Designing a minibinder against an Lrp/AsnC family regulator

This site on an Lrp/AsnC family transcriptional regulator from Actinomycetes poses a mixed chemical problem. A beta strand offers backbone hydrogen bonds, while the helix beside it presents hydrophobic side chains among charged ones. A binder has to cover the greasy surface without stranding the polar groups. All structures and binding outcomes here come from computational prediction, not measurement.

The target sequence: MSVDDIDRAILEVLREDARVSMTSLAEAVHISRAGAHARVKRLVDSGVIVNFTVQTDPVRAGAHASAYVTLQIDQTGWKEIRSTLGAIEEVEHIALVGGEFDVLLLVRADDNSHLRRVVLEGIQKIPWVRSSRTILIFEDFPGGVPEE

The starting minibinder: GGGRFVTFIDAIWEDEDGDRWLLVVDLLEGEATVASAREPGEEMPLDEFLERIPNEEDLEEIRERLHEIMAEYADENDNEELRELIATLWARIR

Predicted complex (target, then binder):
Amino acid sequence: MSVDDIDRAILEVLREDARVSMTSLAEAVHISRAGAHARVKRLVDSGVIVNFTVQTDPVRAGAHASAYVTLQIDQTGWKEIRSTLGAIEEVEHIALVGGEFDVLLLVRADDNSHLRRVVLEGIQKIPWVRSSRTILIFEDFPGGVPEE
Amino acid sequence: GGGRFVTFIDAIWEDEDGDRWLLVVDLLEGEATVASAREPGEEMPLDEFLERIPNEEDLEEIRERLHEIMAEYADENDNEELRELIATLWARIR
């Protein structure tokens, strides 16, 4: 019983506005302020809440080239993904997938020239990466958040 | 339209020193280049790469690999620009 209905309600409020005060959060989910504080702490300590961060518009933040990159890798690479691919600054998200390719990356770069260098010099340099395919993203936006 | 692959990168050969060589096909530029994984910023044209391979057995191995890769590209993408680039490359690697 690691996440109950009150915990889920807390997570829902925080997903919409993580800067909400503990008092407002407690009121929204109908518990005491101390109770809300204890629950948030437990959600953080248990790793249900990984961290608190921000979403940015990539173009307005300076990333004028975005792409999905698919990888085929040797079986020796599966244990290395987090330490190698996860260390590349321009790689925003990594998914281990099944099918015709093994890994799907979301990459953000300053421009197309920078994107090309990330793929060739950062990713394809890795010995267990056999091939890649790049799909340019013309535009993307977050799903599952309220519009302002 | 959008959503199609614009860059294809495949390993084509590992030389006797253990360096991996990569084929880079860029549909936006309409080019095919080769780069060493050791120094990937140093790209060269495919035909220049092939001219630099002194051993005939190695050259034949590379050509066979290129044919395999180009056949896969033709299957993966119903794209006129890719077909034209493949046809041009095919004529060069014979």
């Amino acid at each position: 019983m690691s996440v109950d209905d009150i915990d889920r309600a807390i997570l829902e409020v925080l997903r919409e506005d993580a800067r909400v005060s503990m008092t407002s959060l407690a009121e929204a989910v109908h518990i005491s302020r101390a109770g809300a504080h204890a629950r948030v702490k437990r959600l953080v300590d248990s790793g249900v809440i990984v961290n608190f961060t921000v979403q940015t518009d990539p173009v307005r933040a300076g990333a004028h080239a975005s792409a999905y990159v698919t990888l085929q890798i040797d079986q020796t690479g599966w244990k290395e993904i987090r330490s190698t691919l996860g260390a590349i600054e321009e790689v925003e998200h990594i998914a281990l997938v099944g099918g015709e390719f093994d890994v799907l990356l979301l990459v953000r770069a300053d421009d197309n020239s920078h994107l090309r260098r990330v793929v060739l010099e950062g990713i394809q340099k890795i010995p267990w990466v056999r091939s890649s395919r790049t799909i340019l993203i013309f535009e993307d936006f977050p799903g599952g958040v309220p519009e302002e | 339209g959008g959503g199609r692959f614009v860059t294809f990168i495949d390993a084509i050969w590992e030389d006797e020193d253990g360096d991996r060589w990569l084929l880079v096909v860029d549909l936006l530029e309409g080019e095919a280049t080769v780069a060493s994984a050791r120094e990937p910023g140093e790209e060269m044209p495919l035909d220049e790469f092939l001219e630099r391979i002194p051993n005939e057995e190695d050259l034949e191995e590379i050509r066979e690999r290129l044919h395999e890769i180009m056949a896969e590209y033709a299957d993966e993408n119903d794209n006129e620009e890719l077909r034209e680039l493949i046809a041009t490359l095919w004529a060069r690697i014979r």

Below, residues numbered above 100 are the target's and the rest are the binder's. The binder's first strand pairs with the target's from Arg130 to Thr134, and its second strand lies against the helix carrying Arg116 and Leu120. Each candidate is built on the reference, the best design so far, and compared with it.

The first candidate combines Phe5 to Asn with Ile9 to Leu, and is predicted to destabilize the complex greatly. In the reference, Phe5 rests on Arg133 and Ile135, and Ile9 on Leu120 and Gln124. The variant has no reliable docked structure. Losing the ring or reshaping the strand residue could each be responsible.

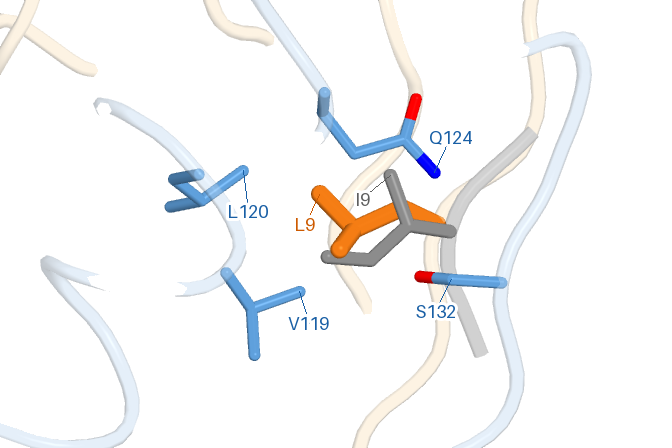
Ile9 to Leu, overlaid on the reference pose near Val119, Leu120, Gln124 and Ser132, with the old side chain gray, the new one orange and target residues blue. Throughout, dashed lines are the polar contacts of just the one model drawn; a bond that most other predictions lack is treated as absent in the text.

For Val24 to Met, the computed consequence is a large loss in complex formation. Val24, on the second strand, sits against Leu120, and with methionine the binder cannot be placed confidently. The longer side chain may not fit there.

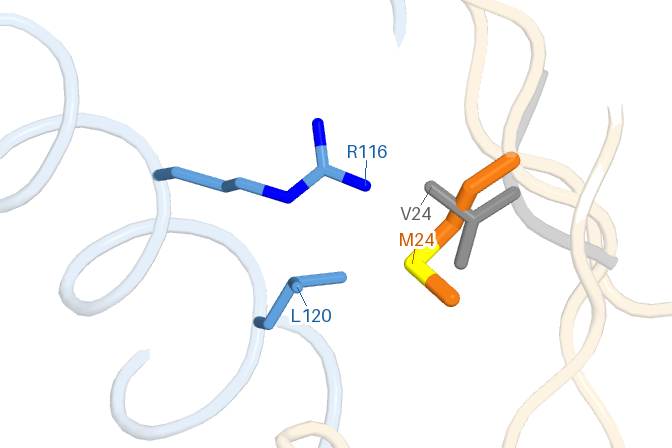
Val24 to Met beside Arg116 and Leu120.

Following Arg20 to Asp, the binder is predicted to bind far more weakly. From the second strand, Arg20 hydrogen-bonds to the Gln124 backbone and lies against Pro127. No dependable pose emerges for aspartate, which is short and cannot donate such a bond through its charged side chain.

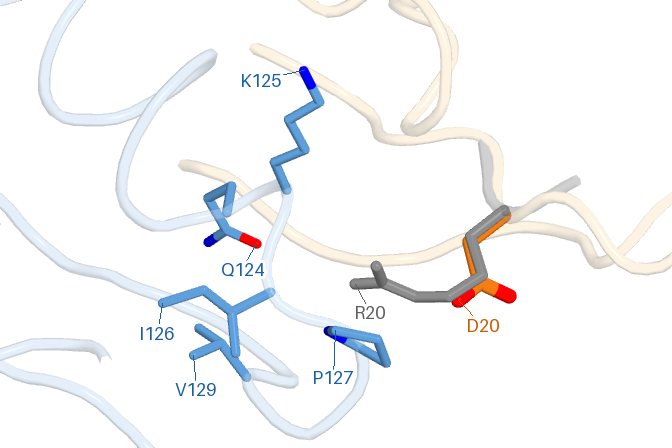
Arg20 to Asp, overlaid on the reference pose near Gln124, Lys125 and Pro127.

Asn77 to Asp stabilizes the modelled complex and becomes the reference. Neither version of this loop residue touches the target consistently, and Ile9 actually slips off Leu120, so the contacts do not explain the gain.

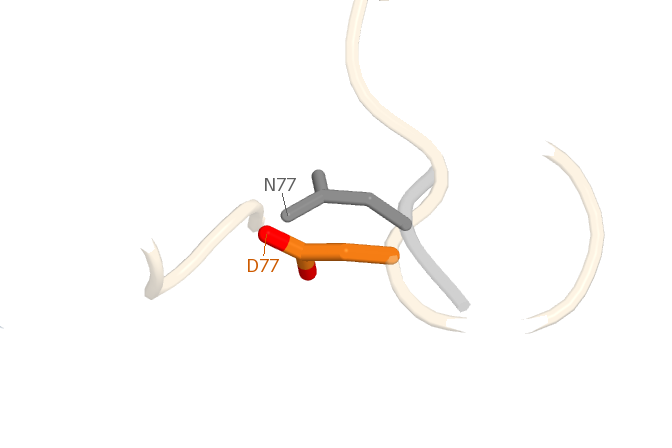
Asn77 to Asp, with no target residue close enough to draw.

Pairing Phe5 to Ile with Leu22 to Phe brings a large predicted loss. It removes the loop's ring from Arg133 and Ile135 and adds one on the second strand, where Leu22 only grazes Leu120 and Gln124. Without a trustworthy pose, neither edit can be singled out.

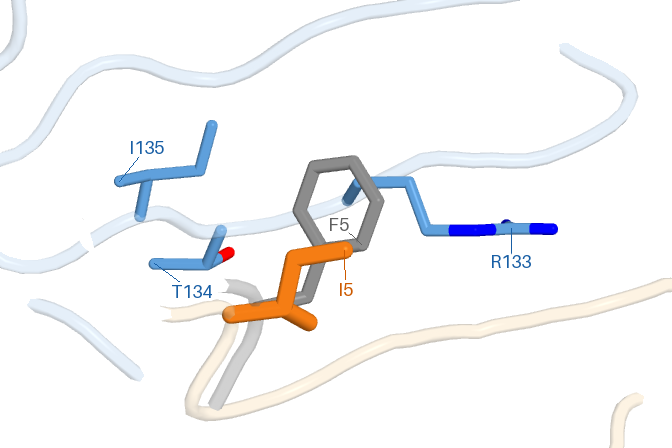
Phe5 to Ile near Arg133, Thr134 and Ile135.

With Asp26 to Glu and Glu43 to Asp, expected binding is much weaker. Both positions keep their salt bridges to Arg116, but the shorter loop residue at 43 no longer reaches Leu120. Val24 also leaves Leu120 and Leu28 leaves Leu136, though Ile9 regains Leu120. Preserving charge apparently does not make up for disturbed packing.

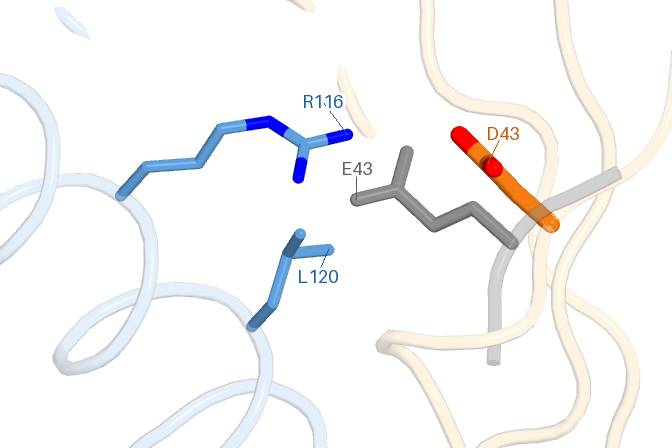
Glu43 to Asp beside Arg116 and Leu120.

Val6 to Asn together with Thr7 to Tyr sharply destabilizes the predicted complex. Both strand positions still pair with the Thr134 backbone. Asn6 gains a hydrogen bond to the Leu136 backbone, and Tyr7 takes over from Val6 in packing on Thr134. Further along, Arg133 loses its bonds to Ile9, Asp10 and Glu76 while picking up Glu72. That rearrangement may outweigh the local gains.

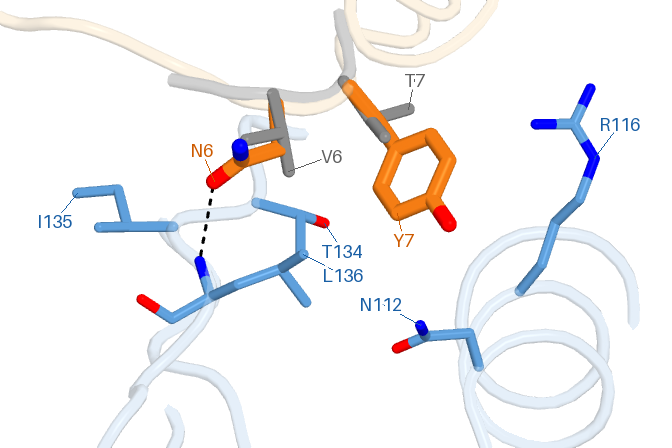
Val6 to Asn and Thr7 to Tyr near Arg116, Thr134 and Leu136.

Val24 to Ile registers as a loss in computed complex formation. Isoleucine still touches Leu120, and Ile9 returns to it, but Glu43 comes off Leu120 and Leu28 off Leu136. Together with the methionine result, this suggests little room beyond a valine.

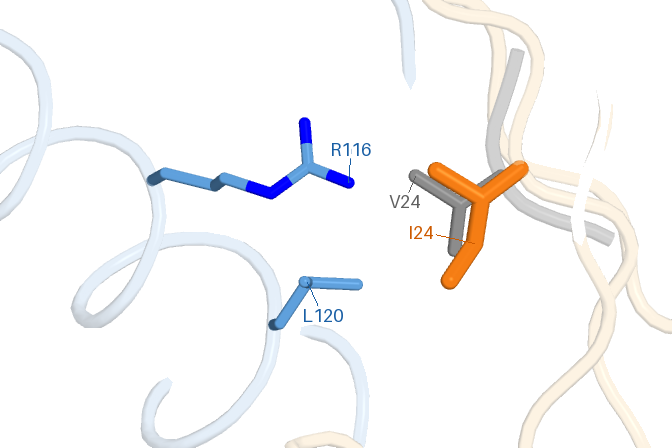
Val24 to Ile beside Arg116 and Leu120.

After Thr7 to Leu, the binder is predicted to bind more strongly, and this candidate takes over as the reference. Threonine offered only backbone pairing with Thr134. Leucine keeps that and packs against Arg116, Val119 and Thr134, probably filling a hydrophobic gap between the target's helix and strand. Ile9 also settles onto Val119 and Leu120, and Arg20 reaches the Lys125 backbone.

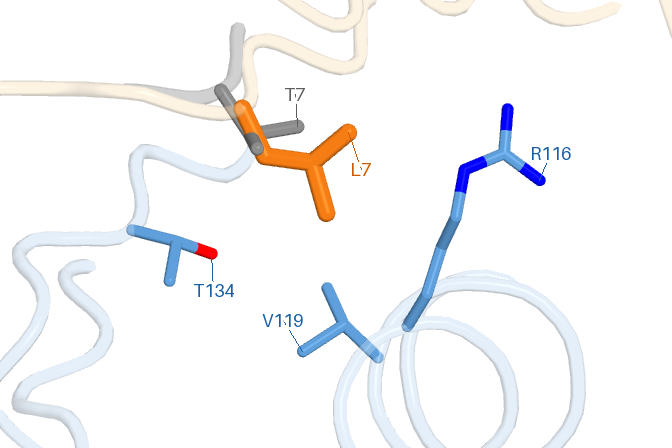
Thr7 to Leu among Arg116, Val119 and Thr134.

Leu7 to Ile with Glu43 to Tyr destabilizes the modelled complex. Isoleucine, which branches closer to the backbone, holds Thr134 but misses Arg116 and Val119. Tyr43 still touches Leu120, but meets Arg116 with a hydrogen bond and packing instead of a salt bridge. Arg20 also releases Lys125. Either edit could account for the decline.

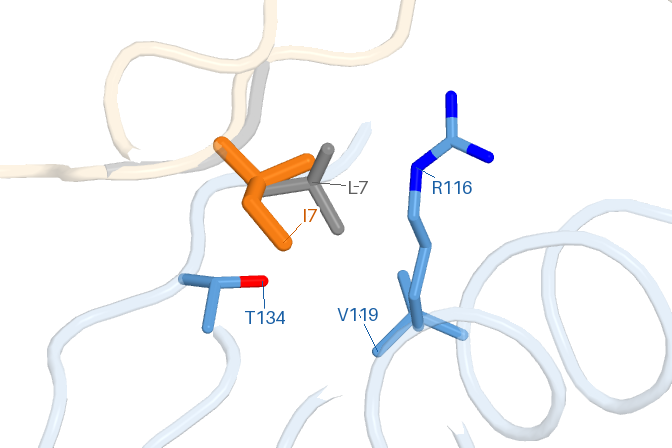
Leu7 to Ile among Arg116, Val119 and Thr134.

The computed result of Arg20 to Leu plus Leu22 to Asn is a loss. Leu20 stays against Pro127 but gives up arginine's hydrogen bonds to the backbone of Gln124, Lys125 and Ile126. Asn22 now leans on Gln124, Phe5 on Thr134 and Ala37 on Lys125. The missing hydrogen bonds are a plausible cause, consistent with the aspartate result.

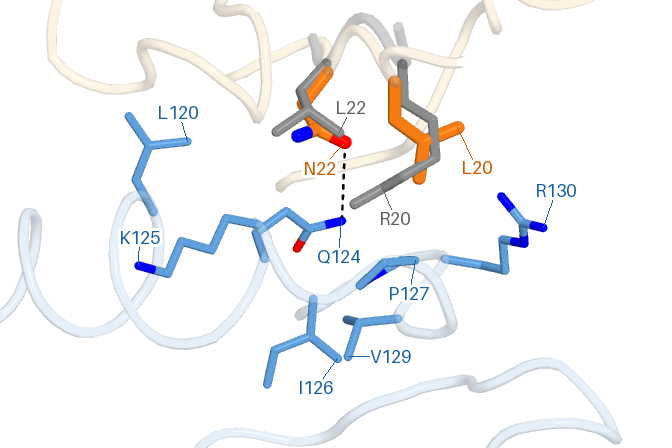
Arg20 to Leu and Leu22 to Asn near Gln124, Lys125, Ile126 and Pro127.

Following Ile9 to Val and Arg92 to Ile, predicted binding is about as strong as before, and the reference stays. Valine keeps the pairing with Ser132 and the packing on Leu120 and Gln124, though it falls short of Val119, and Glu43 loses Leu120. Position 92, in the third helix, has no lasting target contact either way.

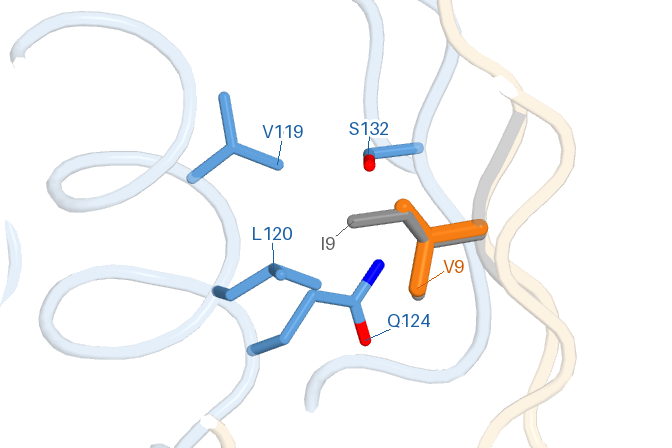
Ile9 to Val near Val119, Leu120, Gln124 and Ser132.

Phe5 to Leu with Glu72 to Asp is computed to destabilize the complex. Leu5 touches Arg133 but not Ile135, and Asp72, in the second helix, loses glutamate's salt bridge to Arg133. Leu28 also leaves Leu136. New hydrogen bonds from Arg4 to Leu136 and Tyr73 to Arg133 seem not to compensate for the shorter side chains.

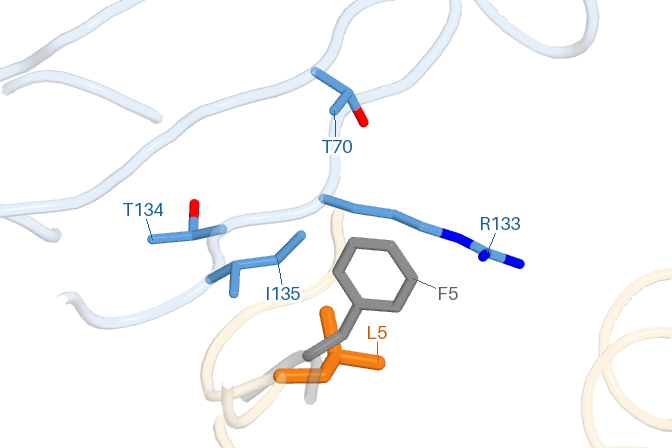
Phe5 to Leu near Arg133, Thr134 and Ile135.

For Ile9 to Ser, the prediction is a loss. Serine keeps the strand pairing and hydrogen-bonds to Gln124 and Ser132, but abandons Val119 and Leu120, while Leu7, Arg20 and Glu43 also shed contacts. Since the valine candidate held level, hydrophobic cover of Leu120 likely matters more here than extra polar bonds.

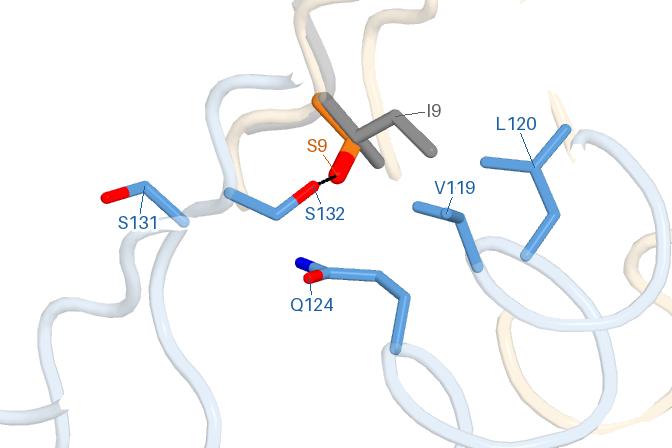
Ile9 to Ser near Val119, Leu120, Gln124 and Ser132.

With Ala11 to Val and Ile69 to Leu, the binder is expected to bind more strongly, and both edits enter the reference. Val11 keeps alanine's backbone pairing with Arg130 and adds packing against it, and valine generally suits strands. Position 69, in the second helix, makes no regular target contact, but could act through the fold, so the credit stays with the pair.

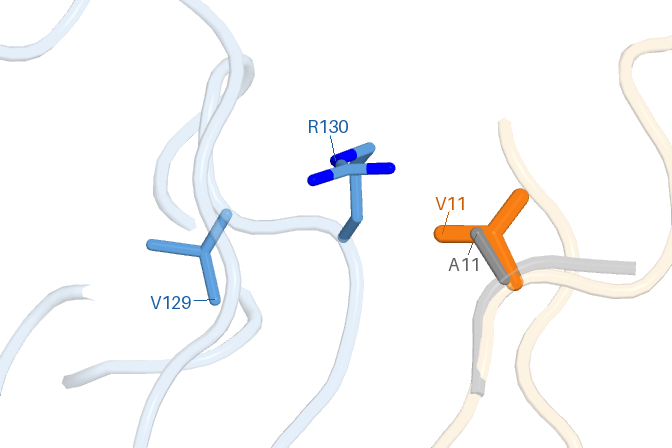
Ala11 to Val beside Val129 and Arg130.

That candidate is the best overall. It carries Thr7 to Leu, Ala11 to Val, Ile69 to Leu and Asn77 to Asp, has a confidently modelled interface, and is predicted to bind far better than the start.

Its sequence: GGGRFVLFIDVIWEDEDGDRWLLVVDLLEGEATVASAREPGEEMPLDEFLERIPNEEDLEEIRERLHELMAEYADEDDNEELRELIATLWARIR

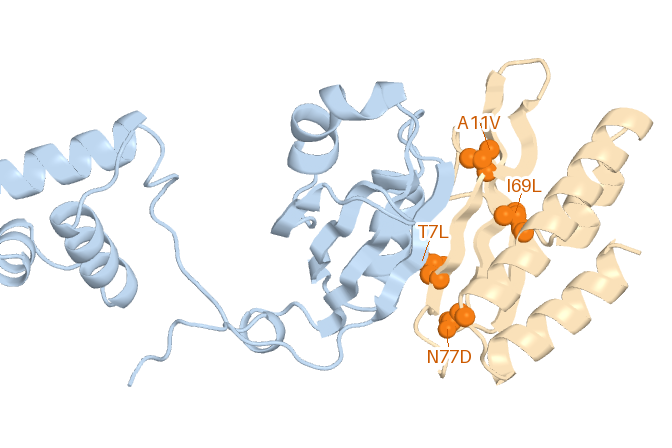
The final complex, with the target pale blue, the binder pale orange and side chains that differ from the start as orange spheres.

For this target, the predictions favor a binder strand that pairs with Arg130, Ser132 and Thr134 and carries well-fitted hydrophobic side chains: leucine at 7 reaching Val119, isoleucine or perhaps valine at 9 covering Leu120, and probably valine at 11. On the second strand they favor a compact valine at 24 and an arginine at 20 that bonds to the backbone around Gln124. The best design also meets Arg116 with Asp26 and Glu43, meets Arg133 with Asp10 and Glu76, and lays Phe5 across Arg133 and Ile135.

The clearest things to avoid are extra bulk at 24, aspartate at 20 and serine at 9. Replacing Phe5 or changing the lengths of the acidic side chains also looks unfavorable, though those edits were only tried in pairs.